The target is a bacterial YbjN domain-containing protein.

Target sequence: MKPLNSTEITKLLERFDDFKGSEVRSVEIISPKEIKITFALQDRARGYDWITLTLLFSDVLDAKLLESNKLGYVDMSDGVSILYENGLFHFALGSYKTDISIKDALLFIVSKNIKYSEGAF

Starting binder sequence: ETPFEAMMRAAENSPGKKEAILEFFRRAIKKYAPEVSDEELEAMSETELANLFWRLFREAEEAAQ

Here is the predicted structure of the unmutated complex.
């Protein structure tokens, strides 16, 4: 898996169109402070081919997750938000502009690290 | 792959590892919020336990400042 540098957030989001229209395929708790989310989404760098993208959040400090049986009902038309503030990544489903507002999301994760990996659809 | 690596992979995928994570959340929640009963904790899903743990952990860190 590749580490996500804070300076690369914008480029990652542009490549995947802010994850708009994606499917949240799975949410897995790997350990008490380690969460893995897999998306099925279109890759602009590959002619909008469908791929899977896995995010691994580590050193999680706060989170609110959805039950797996609810993932199929998530409206992904607004994509995701990824912000970097005070040495922390703030991730949420939906469009949020501040680290405070992100905690209103149906799903959010605050972590020290994010890694990502591309896979087959 | 060494036999040790194979054993670690099997343990990571075992039902016992999942149960160990659940038990960690229950014990941690009880430490932060002793008023939550064992029956309540046993009835909670993994997602509910995890969400409660992270909220309590964050609150405890803020209170220590």
């Amino acid at each position: 898996m590749k580490p996500l540098n804070s300076t690369e957030i914008t480029k990652l989001l542009e490549r995947f169109d802010d994850f708009k229209g994606s499917e949240v395929r799975s949410v897995e708790i790997i350990s008490p402070k380690e969460i893995k989310i897999t998306f099925a989404l279109q890759d602009r760098a590959r002619g909008y081919d469908w791929i899977t993208l896995t995010l691994l959040f580590s050193d999680v400090l706060d989170a609110k997750l959805l039950e797996s049986n609810k993932l199929g009902y998530v409206d992904m038309s607004d994509g995701v938000s990824i912000l970097y503030e005070n040495g922390l990544f703030h991730f949420a489903l939906g469009s949020y502009k501040t680290d405070i507002s992100i905690k209103d999301a149906l799903l959010f994760i605050v972590s020290k690290n994010i890694k990502y990996s591309e896979g087959a659809f | 792959e060494t036999p040790f690596e194979a054993m670690m992979r099997a343990a990571e995928n075992s039902p016992g590892k999942k149960e160990a994570i659940l038990e960690f959340f229950r014990r941690a929640i009880k430490k932060y919020a002793p008023e939550v009963s064992d029956e309540e904790l046993e009835a909670m899903s993994e997602t509910e336990l995890a969400n409660l743990f992270w909220r309590l952990f964050r609150e405890a860190e803020e209170a220590a400042q």

All structures and effects on binding are computed, not measured.

The first step puts phenylalanine in place of Trp54, in the binder's fourth helix, and predicted binding is about the same. Tryptophan hydrogen-bonds to the backbone of target Pro32 and lies against Ile35, Val60, Asp62, Ala63 and Leu65. Phenylalanine lacks the ring NH for that bond but covers target Val60, Leu61, Asp62 and Ala63, which appears to suffice. The starting design remains the template, the best design so far, on which each step builds.

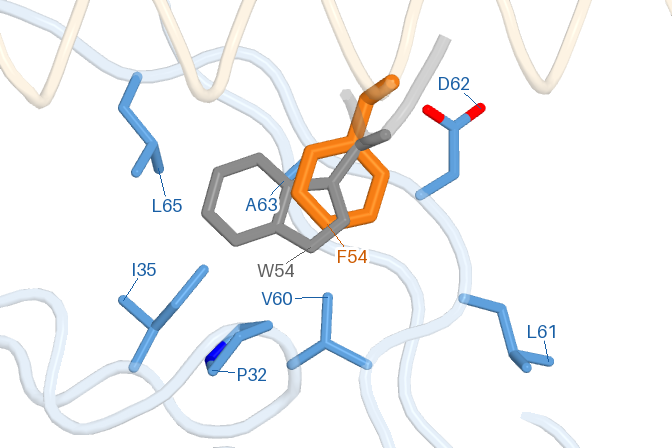
Phenylalanine (orange) in place of Trp54 (gray), with target residues in blue, including Pro32 and Val60 to Ala63. The close-ups each come from a single predicted structure, whose polar contacts are dashed; the description keeps to bonds found in a majority of the models.

With isoleucine in place of Phe25, in the second helix, the binder is predicted to bind more weakly. The ring reaches both Ile29 and Pro32 of the target, whereas isoleucine reaches only Pro32. Binder Phe24 also loses Pro32, and new contacts from binder Ala50, Phe53 and Trp54 apparently do not compensate. Phe25 stays.

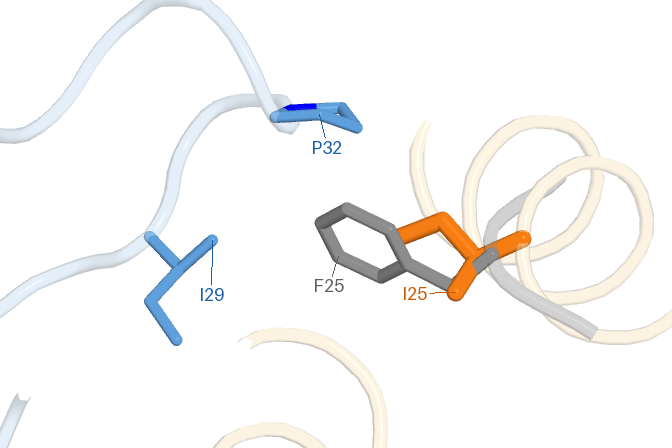
Isoleucine in place of Phe25, beside target Ile29 and Pro32.

Methionine in place of Asn51, together with leucine in place of Arg58, gives a design predicted to bind much more weakly. Asn51 rests against target Lys64 and hydrogen-bonds to the Leu65 backbone, while binder Arg58 lies against target Asp62, near the like-charged Lys103. Two polar groups give way to nonpolar ones, but the rejected design cannot be placed reliably, and neither substitution can be singled out.

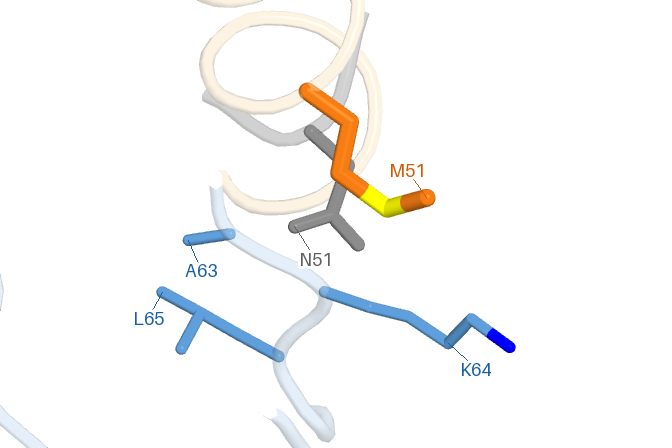
Methionine in place of Asn51, with target Ala63, Lys64 and Leu65.

Lysine in place of Glu48, in the fourth helix, leaves predicted binding essentially unchanged. The glutamate sits near target Glu67, so reversing its charge should remove a repulsion. Yet lysine only grazes Glu67, suggesting that this pairing matters little. The template keeps Glu48.

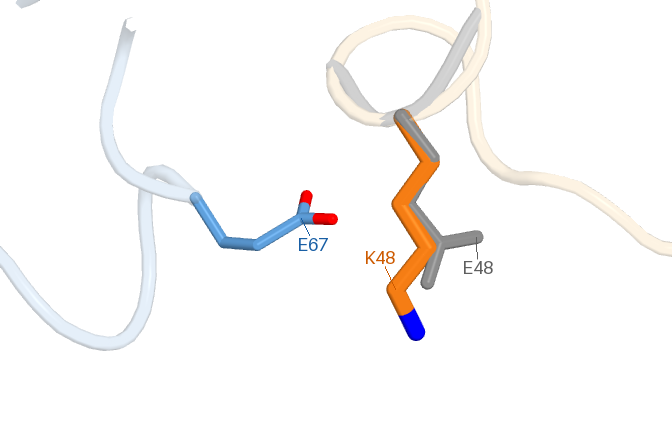
Lysine in place of Glu48, near target Glu67.

Next comes valine in place of Ser14, in a binder loop, and the design is predicted to bind more tightly. Serine has no lasting contact with the target. Valine settles against target Pro32, and binder Ala11 gains a contact with target Lys33. A compact nonpolar side chain plausibly suits the proline ring better than a hydroxyl does. This design becomes the template.

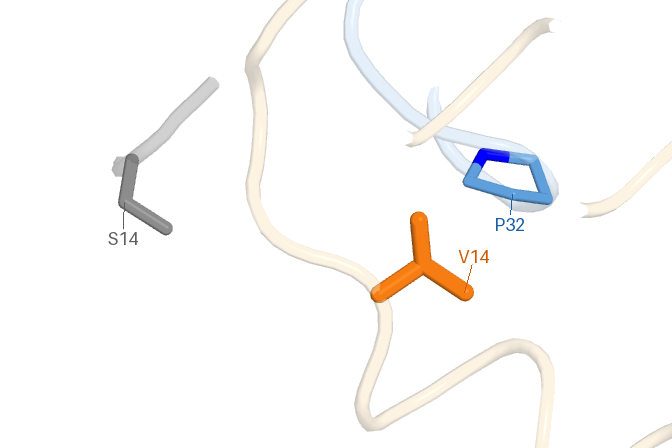
Valine in place of Ser14 by target Pro32, with the old binder laid onto the new pose.

Glutamine in place of Asn51 and tyrosine in place of Phe57 are together predicted to make the binder bind far more weakly. In the template, Asn51 contacts target Lys64 and Leu65 and keeps its backbone hydrogen bond, while Phe57 only brushes target Leu61. The longer amide may miss that bond, but no dependable bound structure emerges, and the tyrosine could also be responsible. Neither is kept.

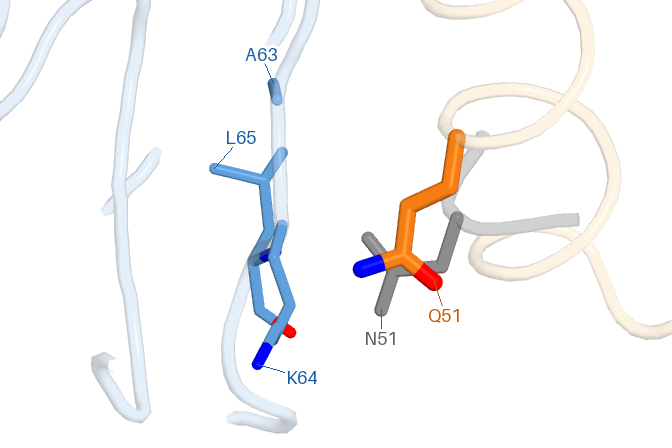
Glutamine in place of Asn51, with target Ala63, Lys64 and Leu65.

A design with glycine in place of Phe24 and asparagine in place of Glu48 is predicted to bind much more weakly. Glycine removes a ring that rests on target Pro32 and may loosen the second helix, while asparagine removes a charge near target Glu67. The modelled complex is too uncertain to show what happens, and the pair is dropped.

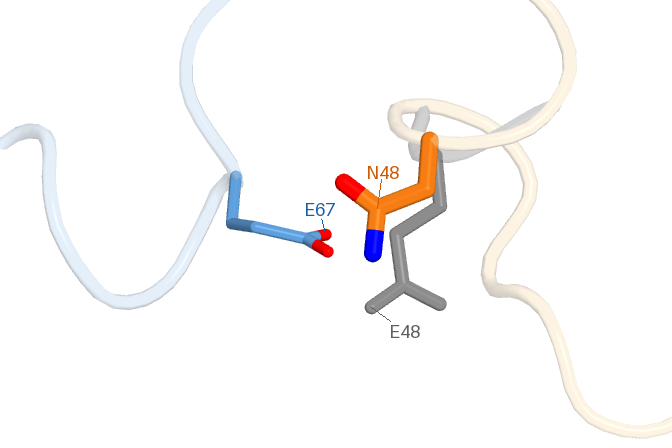
Asparagine in place of Glu48, with target Glu67.

With tryptophan in place of Phe24, the binder is predicted to bind more weakly. The larger ring still meets target Pro32, and binder Ala11 and Ile21 gain contacts with that proline too. The contacts therefore do not explain the loss. Phe24 stays.

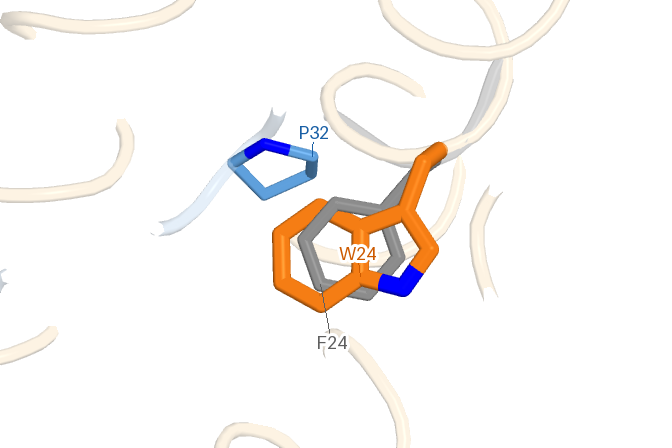
Tryptophan in place of Phe24, beside target Pro32.

Tyrosine in place of Asn51 yields a binder predicted to bind far more weakly, with no trustworthy placement on the target. Here a change at position 51 is enough by itself. All three designs lacking Asn51 fare badly, which suggests that its short amide is well matched to the backbone of target Leu65. The template retains it.

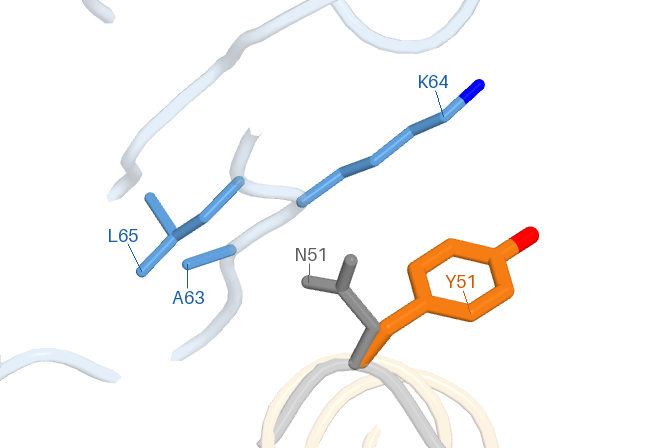
Tyrosine in place of Asn51, with target Ala63, Lys64 and Leu65.

The next step puts tyrosine in place of Val14, and the result is predicted to bind more weakly. Valine's contact with target Pro32 disappears, and tyrosine finds no steady partner. Since serine also lacks that contact, the loop seems to need a compact nonpolar group rather than simply more bulk. Val14 stays.

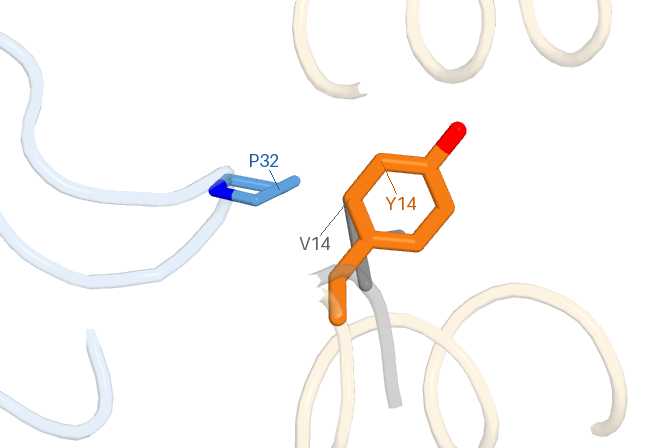
Tyrosine in place of Val14, with target Pro32.

Given isoleucine in place of Phe24, the design is predicted to bind much more weakly. Isoleucine scarcely reaches target Pro32, binder Val14 loses the same proline, and binder Ala11 loses target Lys33. Phenylalanine, which is retained, seems to seat this whole patch in a way that neither a branched chain nor a larger ring matches.

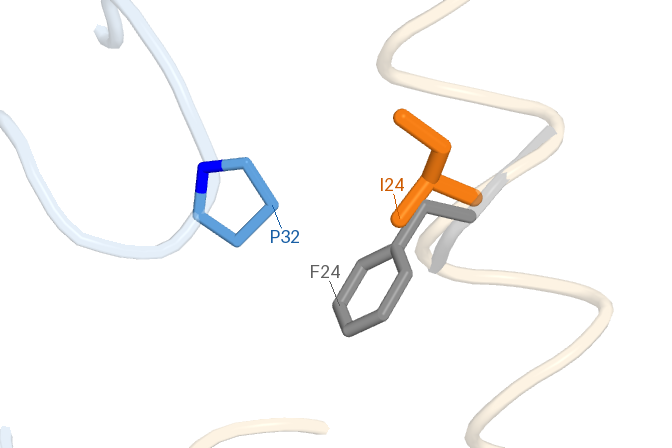
Isoleucine in place of Phe24, with target Pro32.

Asparagine in place of Glu48, now alone, makes no appreciable difference to predicted binding. It hydrogen-bonds to target Glu67, but binder Thr47 loses its own bond to that residue and binder Phe25 loses target Ile29, so the effects may cancel. The template is unchanged. This result points to glycine at position 24 as the likely cause of the earlier pair's loss.

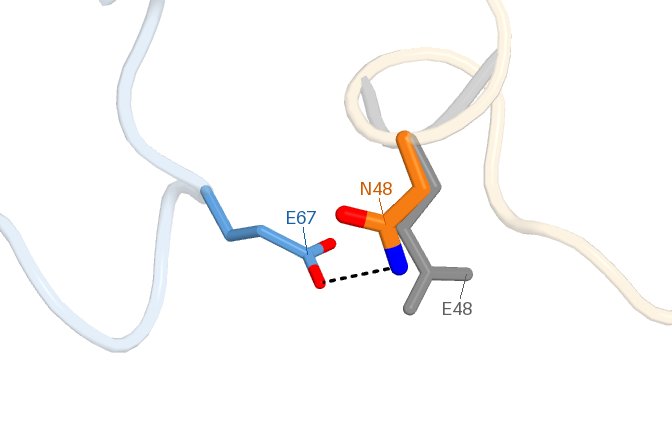
Asparagine in place of Glu48, beside target Glu67.

Phenylalanine in place of Trp54 is tried on the template carrying Val14, and the design is predicted to bind more tightly. Both rings cover target Val60 to Ala63, and binder Phe25 loses target Ile29, so the contacts do not account for the gain. In this template, however, tryptophan already lacks its hydrogen bond to target Pro32, so replacing it may cost less than before. A substitution's effect can depend on its background. Phe54 joins the template.

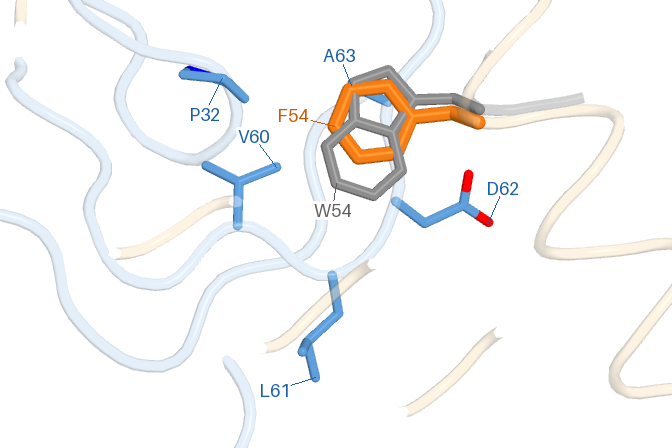
Phenylalanine in place of Trp54, with target Pro32 and Val60 to Ala63.

With lysine in place of Arg55, the binder is predicted to bind about as tightly as before. The positive charge on the fourth helix is preserved, and neither side chain steadily touches the target. Arg55 stays.

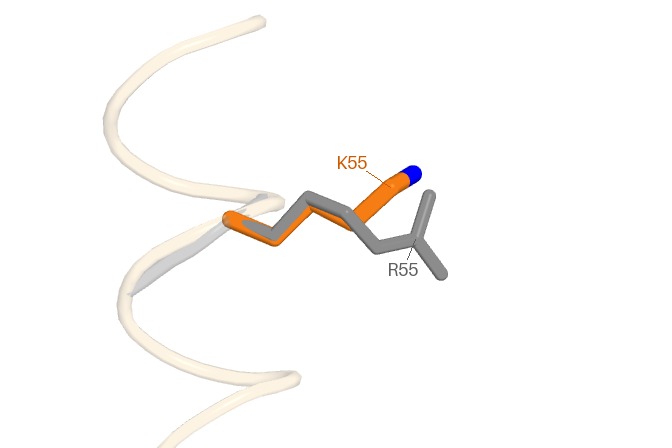
Lysine in place of Arg55, with no target residue close enough to draw.

Histidine in place of Phe4 and phenylalanine in place of Lys31, in the first and second helices, give a design predicted to bind more tightly. Neither position has a steady target contact before or after. Elsewhere, binder Phe25 regains target Ile29, and binder Glu12 trades its salt bridge with target Lys33 for a packing contact. The effect is presumably indirect, perhaps through how the helices sit, and cannot be assigned to either substitution. Both enter the template.

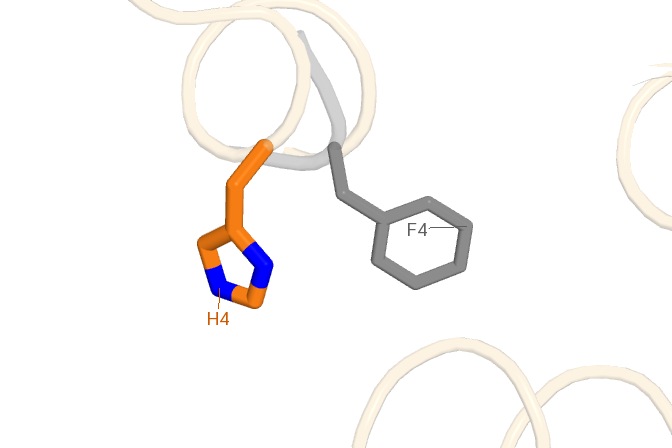
Histidine in place of Phe4, with no target residue close enough to draw.

Arginine in place of Phe31 leaves predicted binding about level. Neither residue engages the target, so the preceding gain does not seem to require an aromatic ring here. The template keeps Phe31.

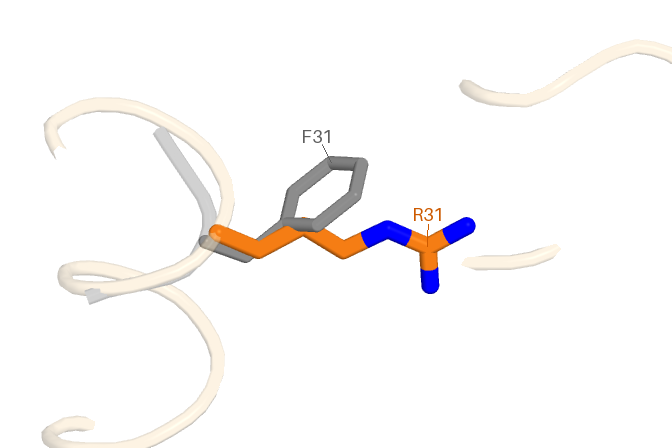
Arginine in place of Phe31, with no target residue close enough to draw.

A binder with tyrosine in place of Phe54 is predicted to bind about equally well. Tyrosine adds a hydrogen bond to the backbone of target Pro32 and keeps Val60, Asp62 and Ala63, but loses Leu61. As in the first step, that bond brings no evident net advantage. Phe54 stays.

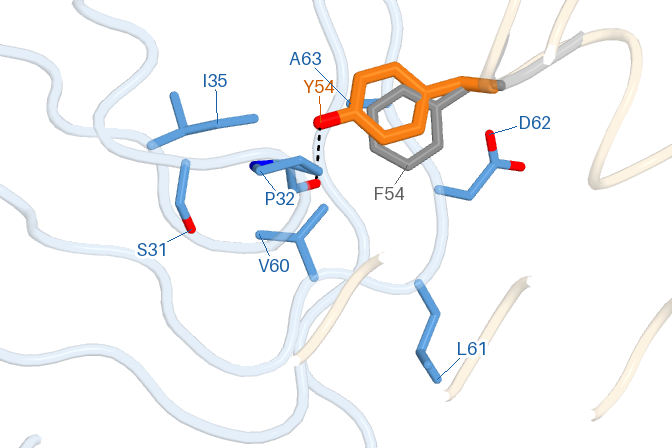
Tyrosine in place of Phe54, with target residues including Pro32 and Val60 to Ala63.

Glutamate in place of Ala11, in the first helix, produces a design predicted to bind more weakly. Alanine touches target Lys33, so a salt bridge might seem within reach, but glutamate makes no stable contact. Binder Glu12 also loses Lys33, and binder Val14 loses target Pro32. The small alanine probably lets this region approach closely, and it is kept.

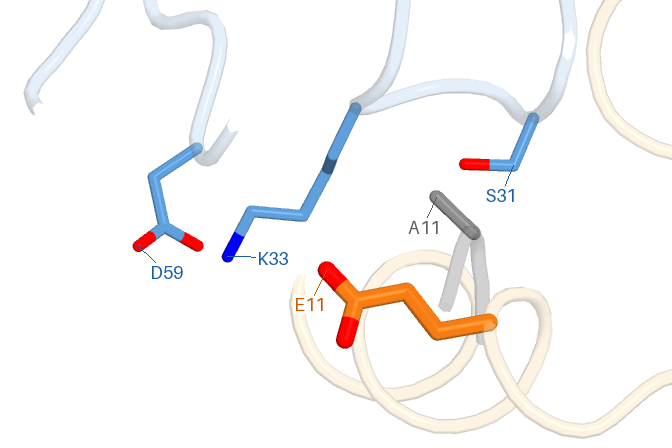
Glutamate in place of Ala11, with target Ser31, Lys33 and Asp59 and the old binder laid onto the new pose.

With tyrosine in place of Ile21 and isoleucine in place of Phe24, the binder is predicted to bind far more weakly. Ile21 touches target Ser31, whereas tyrosine spreads over target Ile29 to Pro32 and hydrogen-bonds to the Ile29 backbone. However, isoleucine at position 24 hardly meets Pro32, and binder Ala11, Glu12 and Val14 all lose their contacts. The pattern resembles that of Ile24 alone, so the tyrosine's added contacts apparently cannot rescue it. Neither substitution is kept.

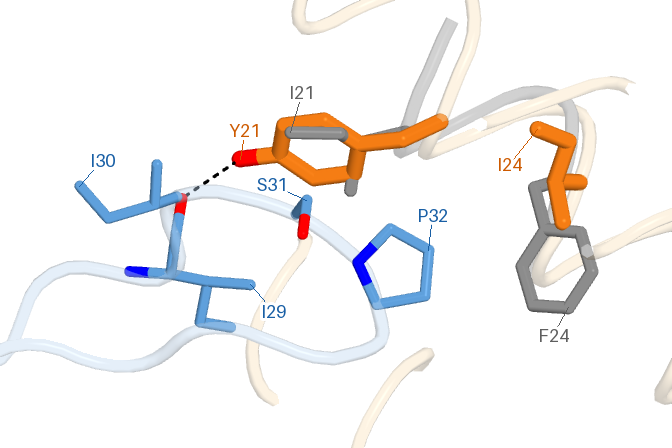
Tyrosine in place of Ile21 and isoleucine in place of Phe24, with target Ile29 to Pro32.

The best design carries His4, Val14, Phe31 and Phe54, and is predicted to bind much more tightly than the starting binder.

Its sequence: ETPHEAMMRAAENVPGKKEAILEFFRRAIKFYAPEVSDEELEAMSETELANLFFRLFREAEEAAQ

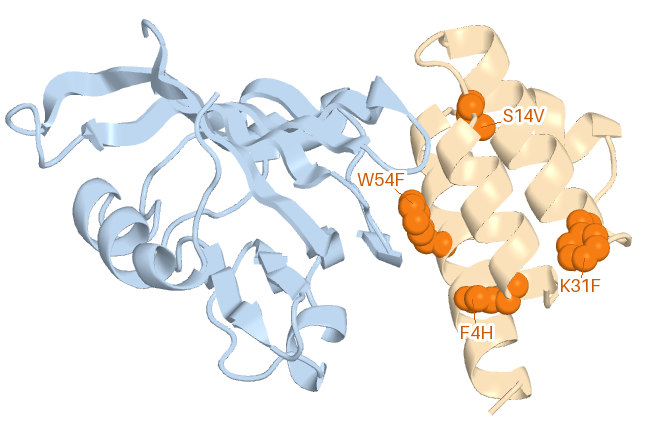
The whole final complex, with the target pale blue, the binder pale orange and the side chains that differ from the start as orange spheres.

The predictions favor a binder that surrounds target Pro32 with well-fitted nonpolar side chains: a compact valine at position 14 and phenylalanines at 24 and 25, the latter also reaching target Ile29. Beside target Lys33, a small alanine at binder position 11 is preferred to glutamate. On the fourth helix, they favor asparagine at 51, bonded to the backbone of target Leu65, and a ring at 54 over target Val60 to Ala63, where phenylalanine and tyrosine do about equally well. Binder Ser45 and Thr47 hydrogen-bond to target Glu67, and binder Arg58 forms a salt bridge with target Asp62, though none of the three is tested alone.

Binder positions 31, 48 and 55 tolerate the single substitutions tried. The changes to avoid, by these predictions, are replacing Asn51, shrinking or enlarging Phe24, trading the ring at 25 for isoleucine, and adding bulk at 11 or beyond valine at 14.